Nanobody substitutions against an Achromobacter DUF1488 protein

The target is a DUF1488 domain-containing protein from Achromobacter.

Target sequence: MGAGPQRHIDGFQVGCEIVSLDAGVMAIEVIVSRPGNGGAQQQRWSLPRFVTFADADVARRHAELVLSGIVSVDASTGEPRYGIL

Starting nanobody: EVQLVESGGGVVQPGGSLRLSCAASGSTFSKLTLYWYRQAAGIERELIATILTDGTTDYVDSVKGRFTISRDNSENTMYLQMNSLRAEDTGLYYCAAFSIRELSEPGYWGQGTLVTVSS

Predicted starting complex, target first:
């Protein structure tokens, strides 16, 4: 699957990837990496298992919504944190 | 915290219709991505339909054209209109919610409403 939208937050590059699951459905993973130190420092954060999609365009739209809601990244764990608007 | 309660399940003949409701309690309904799942006996829950916070809908192939998901943010309620029901649609139907504000928390699930399609 191709790369989704990208942001830079708290010194990390944060993006979403769409991954294929069984039975023709897809899920979204949030990818957190440190810029300039190589891709070996990527971390993947899965949404809950029931957050799945049948249509790639819908999955991509949801990834945009998820990514826009991230407000910080925990420096010690790499965990993306979502803000209350 | 969100609590979800399904209703509208029942017994219906093949070709019939039912409308399921999922009432949410909580102040964040408009921030929820909402789902209908179903579970037949002995099978894992399967995705049926999704409706995003912006109203975008998604359906699995087996229900496209027969089921319609919708949401009413002013009533804190999601709906599933099920038409042209078939025996294989029999199962326990769950609403589920994911909040984009709470990625690291488990999602929210209802307890389910039973739909039986039999002649």
């Amino acid at each position: 699957m191709g790369a989704g939208p990208q942001r830079h937050i708290d010194g990390f590059q944060v993006g979403c990837e769409i991954v294929s699951l069984d039975a023709g459905v897809m899920a979204i993973e949030v990818i957190v990496s440190r810029p300039g130190n190589g891709g070996a420092q990527q971390q993947r954060w899965s949404l809950p298992r029931f957050v799945t999609f049948a249509d790639a365009d819908v999955a991509r739209r949801h990834a945009e919504l998820v990514l826009s809601g991230i407000v910080s990244v925990d420096a010690s764990t790499g965990e993306p944190r979502y803000g209350i608007l | 915290e969100v609590q979800l309660v399904e209703s509208g399940g029942g017994v219906v003949q093949p070709g019939g219709s039912l409308r399921l409701s999922c009432a949410a309690s909580g102040s964040t309904f408009s921030k929820l991505t909402l789902y209908w799942y179903r579970q037949a006996a002995g099978i894992e829950r399967e995705l049926i339909a999704t409706i995003l916070t912006d109203g975008t809908t998604d359906y699995v192939d087996s229900v496209k054209g027969r089921f319609t998901i919708s949401r009413d943010n002013s009533e804190n309620t999601m709906y599933l209109q099920m038409n042209s029901l078939r025996a294989e649609d029999t199962g326990l139907y769950y609403c589920a919610a994911f909040s984009i504000r709470e990625l690291s928390e488990p999602g929210y699930w209802g307890q389910g409403t039973l739909v039986t399609v039999s002649s």

All structures and outcomes here are computed, and none has been checked by experiment.

The nanobody's Asp58 hydrogen-bonds to the backbone of target Ala54 and Asp55, while its Ile100 grazes the target helix around Leu65. What follows from Asp58 to Ser with Ile100 to Pro? Predicted affinity decreases, so the starting design remains the incumbent, the best so far. No reliable pose emerges, but serine may be too short to reach that backbone.

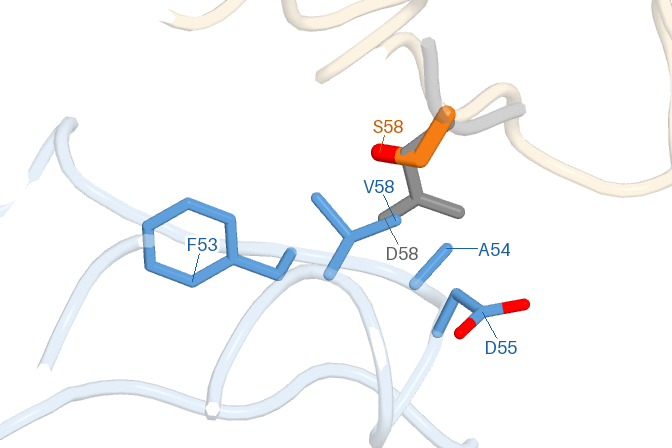
Asp58 to Ser near target Phe53, Ala54, Asp55 and Val58, with the old side chain gray, the new one orange and target residues blue. Throughout, dashed lines are the polar contacts of just the one model drawn; a bond that most other predictions lack is treated as absent in the text.

In CDR2, Leu52 rests on target Val58, Arg61, His62 and Leu65, and Thr56 also meets target Val58. How do Leu52 to Thr and Thr56 to Tyr fare together? The calculation disfavors them and leaves the pose uncertain. Threonine may cover the helix poorly, or tyrosine may crowd it.

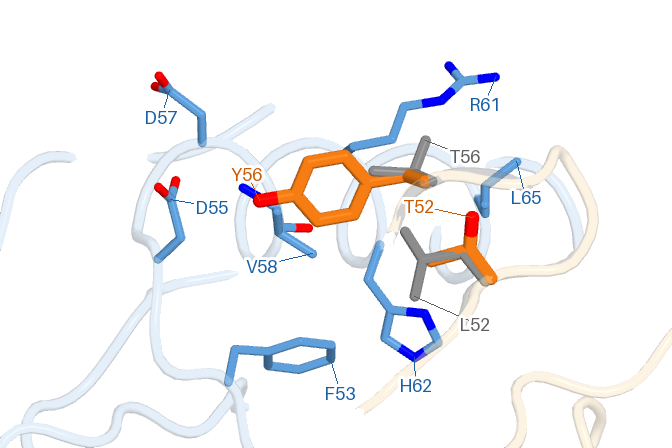
Leu52 to Thr and Thr56 to Tyr, overlaid on the earlier pose, near target Val58, Arg61, His62 and Leu65.

Asp54 forms a salt bridge with target Arg61, and Gly107 brushes target Pro48 and Phe50. What about Asp54 to Ile with Gly107 to Tyr? Computed binding goes down in this round, with no dependable structure. Isoleucine cannot keep the salt bridge, though bulk at 107 could also matter.

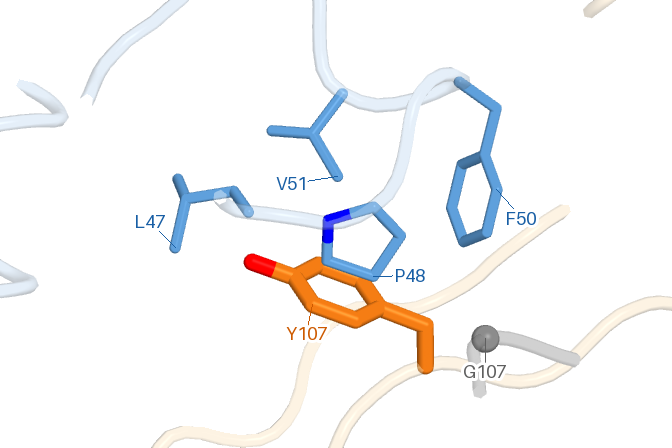
Gly107 to Tyr near target Pro48 and Phe50.

Phe98, in CDR3, lies against target Leu47, Pro48, Phe50, Val51 and His62. What does Phe98 to Val do alone? The substitution is computed to be unfavorable. The new contacts are uncertain, but valine probably cannot fill this largely nonpolar patch as a ring does.

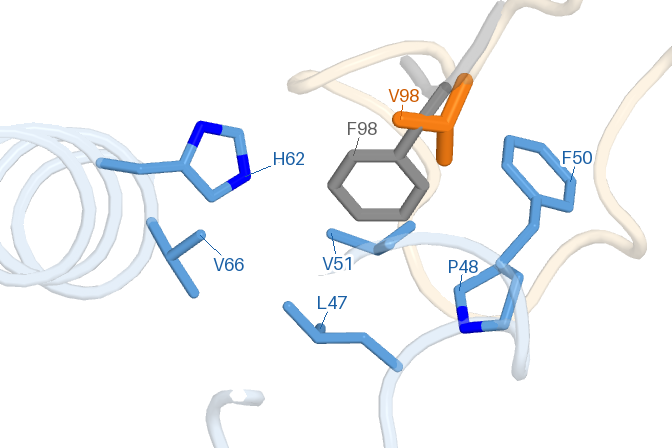
Phe98 to Val among target Leu47, Pro48, Phe50, Val51 and His62.

Lys31, in CDR1, has no consistent target contact. Does Lys31 to Phe matter? Predicted affinity increases greatly, and this variant becomes the incumbent. Phe31 has no consistent contact either. Elsewhere, Ile100 settles onto target Leu65 and Asp58 loses its packing against target Asp55, small shifts that do not explain so large a gain.

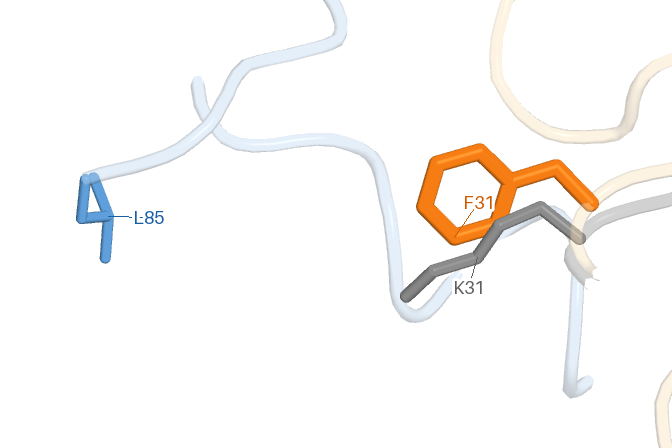
Lys31 to Phe, shown with target Leu85.

Thr53 skims target Leu65, and Glu105 skims target Pro48. With Phe31 in place, what comes of Thr53 to Tyr and Glu105 to Met? Computed binding goes down sharply. Tyr53 presses on target Leu65 and Met105 on target Leu47 and Tyr82, while the nanobody's Leu103 loses target Leu47. The new contacts may come at the expense of a better-fitting CDR3.

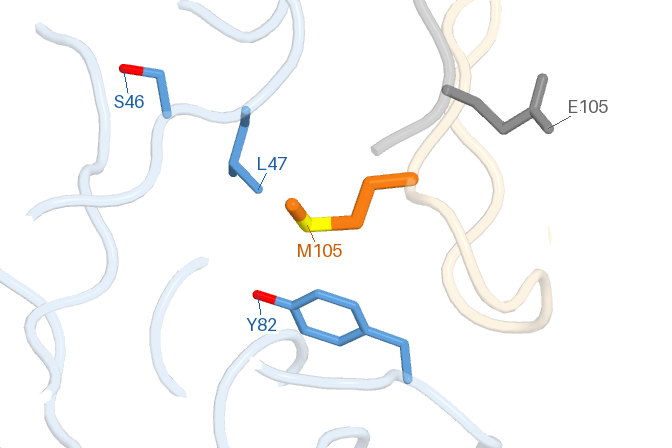
Glu105 to Met near target Ser46, Leu47 and Tyr82.

Thr33 hydrogen-bonds to target His62, which Phe98 also touches from its nonpolar patch. What happens with Thr33 to Ala and Phe98 to Leu? The pair is strongly disfavored by the calculation. The pose shifts: both new residues meet target Leu85, neither holds target His62, and the nanobody's Tyr37 loses its hydrogen bond to target Thr52. The original pair probably helps set the binding orientation.

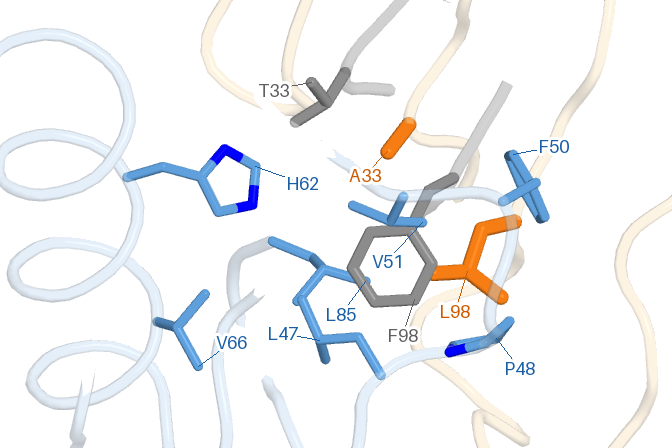
Thr33 to Ala and Phe98 to Leu with target Pro48, Phe50, His62 and Leu85.

What if those same partners of target His62 change by Thr33 to Asn and Phe98 to Val? Predicted affinity decreases greatly, and the nanobody cannot be placed reliably. Loss of the ring is a plausible cause, since valine alone is also disfavored, but asparagine's share is unknown.

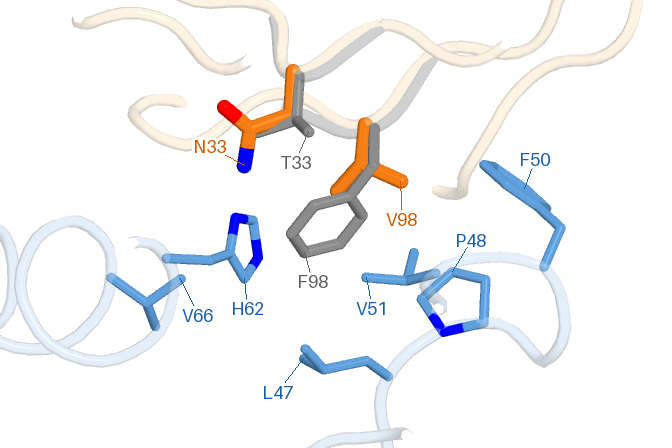
Thr33 to Asn and Phe98 to Val, overlaid on the earlier pose, near target Phe50, Val51 and His62.

Ser99 makes no lasting target contact, while Ile100 now leans on target Leu65 and Val66. How does a round with Ser99 to Asp and Ile100 to Pro turn out? Computed binding goes down steeply. Asp99 finds no regular partner, and Pro100 keeps target Val66 but loses Leu65. Proline may cover too little of the helix or constrain CDR3, though the added charge could also contribute.

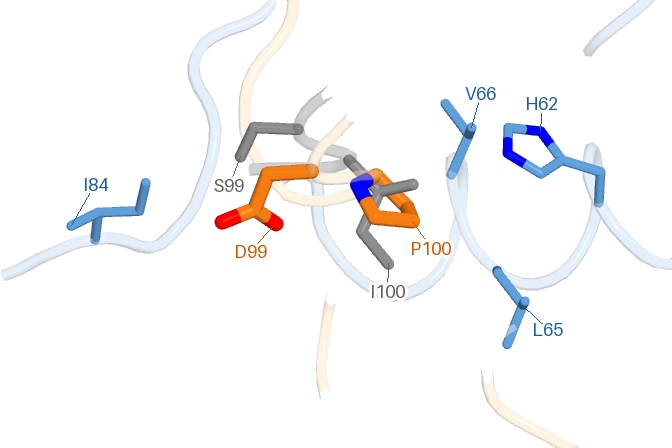
Ser99 to Asp and Ile100 to Pro, shown with target His62, Leu65, Val66 and Ile84.

Asp58 holds the target backbone but sits near the like charge of target Asp55, and Ile100 contacts target Leu65 and Val66. How do Asp58 to Asn and Ile100 to Lys compare with the incumbent? They are computed to be highly unfavorable, with no trustworthy pose. Any relief of repulsion may be outweighed by placing a charge against nonpolar helix residues.

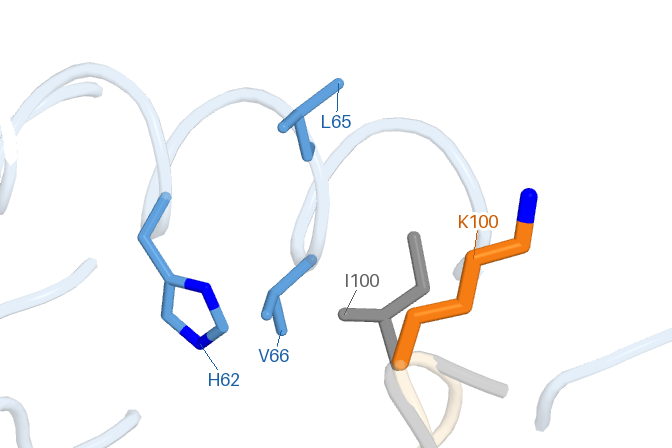
Ile100 to Lys, overlaid on the earlier pose, near target His62, Leu65 and Val66.

Asp58 bonds to the backbone of target Ala54 and Asp55, and Gly107 sits at the edge of target Pro48 and Phe50. What results from Asp58 to Glu with Gly107 to Trp? Predicted affinity decreases greatly, and the pose is unresolved. Glutamate keeps the charge but may be too long for those bonds, and there may be no room for a ring at 107.

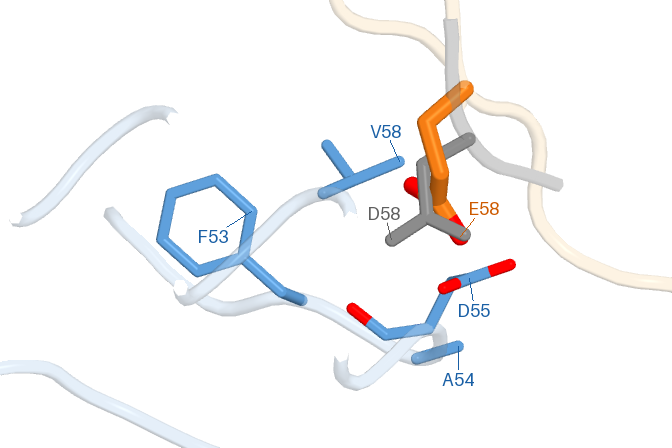
Asp58 to Glu near target Phe53, Ala54, Asp55 and Val58.

Thr53 lightly meets target Leu65, and Leu103 nestles among target Val30, Leu47, Val66 and Tyr82. What do Thr53 to Pro and Leu103 to Ile do? They are favored by the calculation, and both join the incumbent. Pro53 rests on target Leu65, while Ile103 trades target Val66 for Pro80. The nanobody's Tyr35 gains a hydrogen bond to the backbone of target Thr52, Ile100 reaches target His62, and Asp58 again lies against target Asp55. Proline may steady CDR2, or isoleucine may fit more snugly, but their effects cannot be separated.

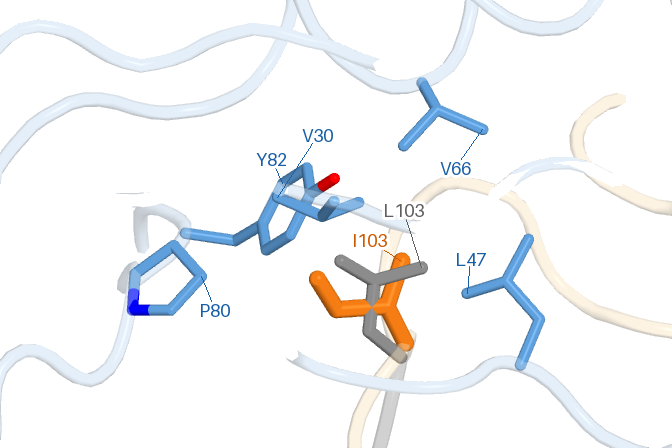
Leu103 to Ile among target Val30, Leu47, Val66, Pro80 and Tyr82.

Glu102 has no regular target partner, and Ser104 only grazes target Glu79. How do Glu102 to Arg and Ser104 to Thr fare? Computed binding goes up, and both substitutions are carried forward. Thr104 lies against target Trp45 and Glu79, while Arg102 remains unpartnered. Ile100 loses a backbone hydrogen bond to target Tyr82, and Arg101 loses its bond to the backbone of target Leu65. Threonine's extra methyl may improve packing, and the charge reversal may suit the region around target Glu79.

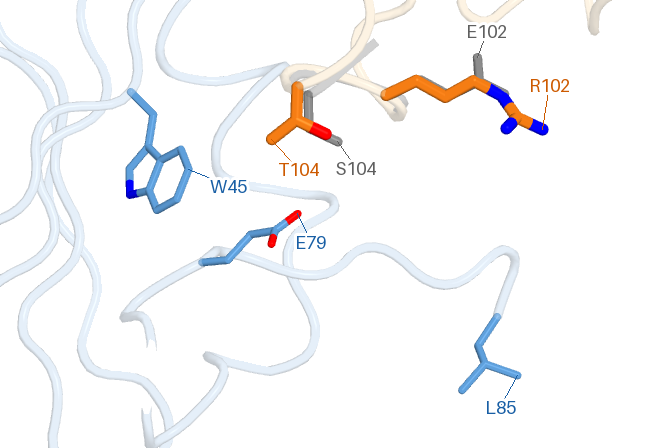
Glu102 to Arg and Ser104 to Thr, shown with target Trp45, Glu79 and Leu85.

Pro53 sits on target Leu65, and Ile103 now contacts target Val30, Leu47 and Tyr82. What follows from Pro53 to Ser and Ile103 to Leu? The calculation strongly disfavors them. Ser53 scarcely reaches target Leu65, and Ile100 loses target His62. Because Leu103 keeps isoleucine's partners and adds target Pro80, loss of proline seems the likelier cause, though this round does not isolate it.

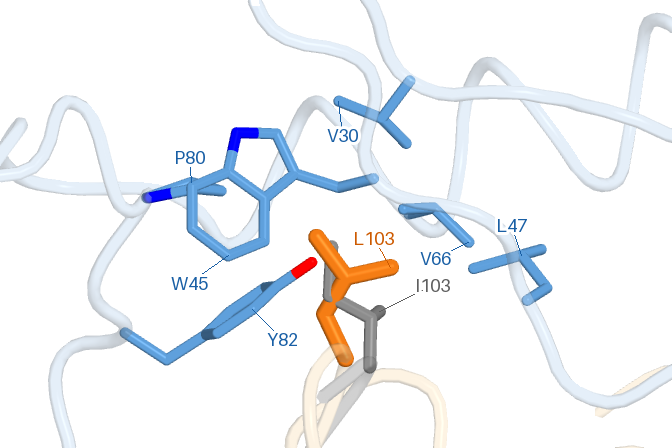
Ile103 to Leu among target Val30, Leu47, Pro80 and Tyr82.

Ile100 spans target His62, Leu65 and Val66. What does Ile100 to Gly do by itself? Predicted affinity decreases greatly. Gly100 merely brushes target Tyr82, Arg101 leaves target Gly69 and Tyr82, and Tyr35 loses its bond to target Thr52. New contacts from Thr50 to target Phe53 and from Thr56 to target Arg61 do not compensate. Isoleucine's nonpolar bulk probably anchors CDR3 on the helix.

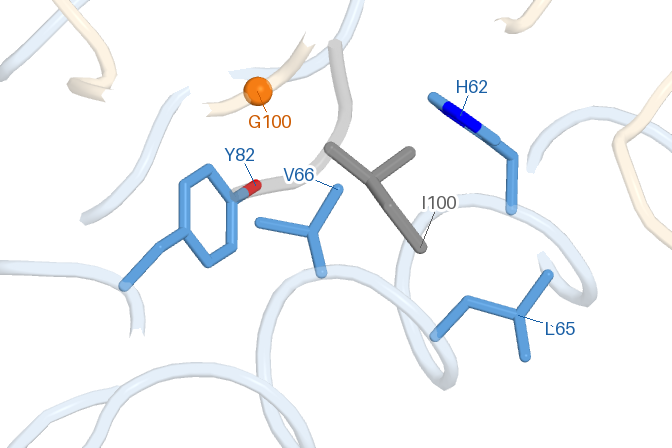
Ile100 to Gly near target His62, Leu65, Val66 and Tyr82.

Tyr35 lies against target Phe50 and Val51 and bonds to the backbone of target Thr52, while Pro53 touches target Leu65. What comes of Tyr35 to Arg with Pro53 to Asn? The pair is computed to be very unfavorable, and no credible pose results. Charged or polar side chains probably suit these nonpolar surfaces poorly.

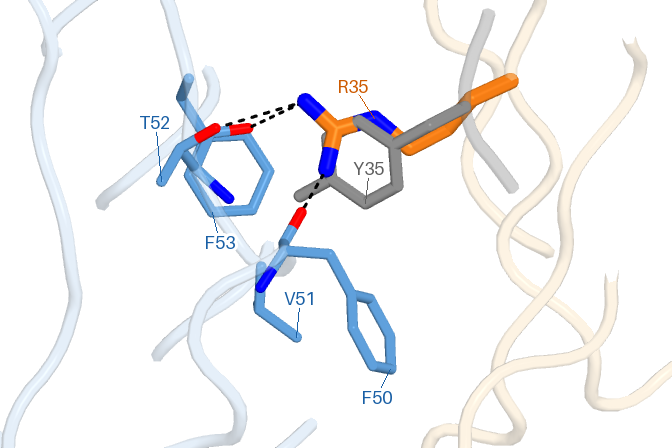
Tyr35 to Arg near target Phe50, Val51, Thr52 and Phe53.

The best design overall carries Lys31 to Phe, Thr53 to Pro, Glu102 to Arg, Leu103 to Ile and Ser104 to Thr, and its predicted affinity is far above that of the start.

Final nanobody: EVQLVESGGGVVQPGGSLRLSCAASGSTFSFLTLYWYRQAAGIERELIATILPDGTTDYVDSVKGRFTISRDNSENTMYLQMNSLRAEDTGLYYCAAFSIRRITEPGYWGQGTLVTVSS

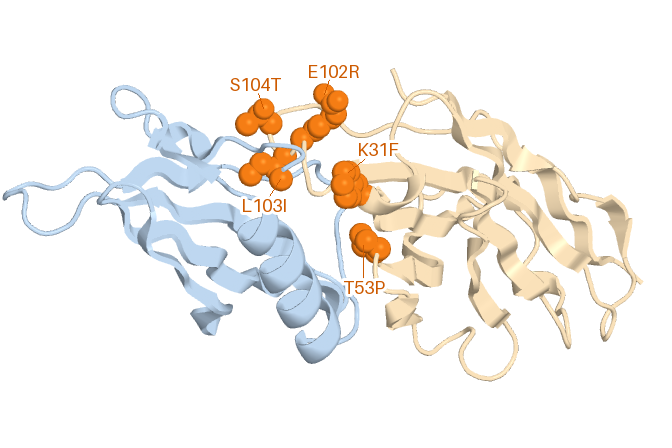
The final complex, with the target pale blue, the nanobody pale orange and side chains that differ from the start as orange spheres.

The predictions favor a binder that grips both the target loop around Phe50 and the helix around His62. On the loop they favor aromatic side chains: the nanobody's Phe98 and Tyr35, supported by framework Tyr37 and Trp109. On the helix they favor nonpolar Ile100, Leu52 and Pro53, with Thr33 bonding to target His62, Asp54 pairing with target Arg61, and Asp58 holding the nearby backbone. The branched Ile103 and Thr104 extend the interface toward target Val30, Trp45 and Tyr82, and Phe31 is strongly favored without an evident contact.

The clearest things to avoid are smaller side chains at 98 and 100. Paired substitutions also argue, less directly, against rings at 107, charges at 35 or 100, small polar residues at 53, and replacing Thr33, Leu52, Asp54 or Asp58.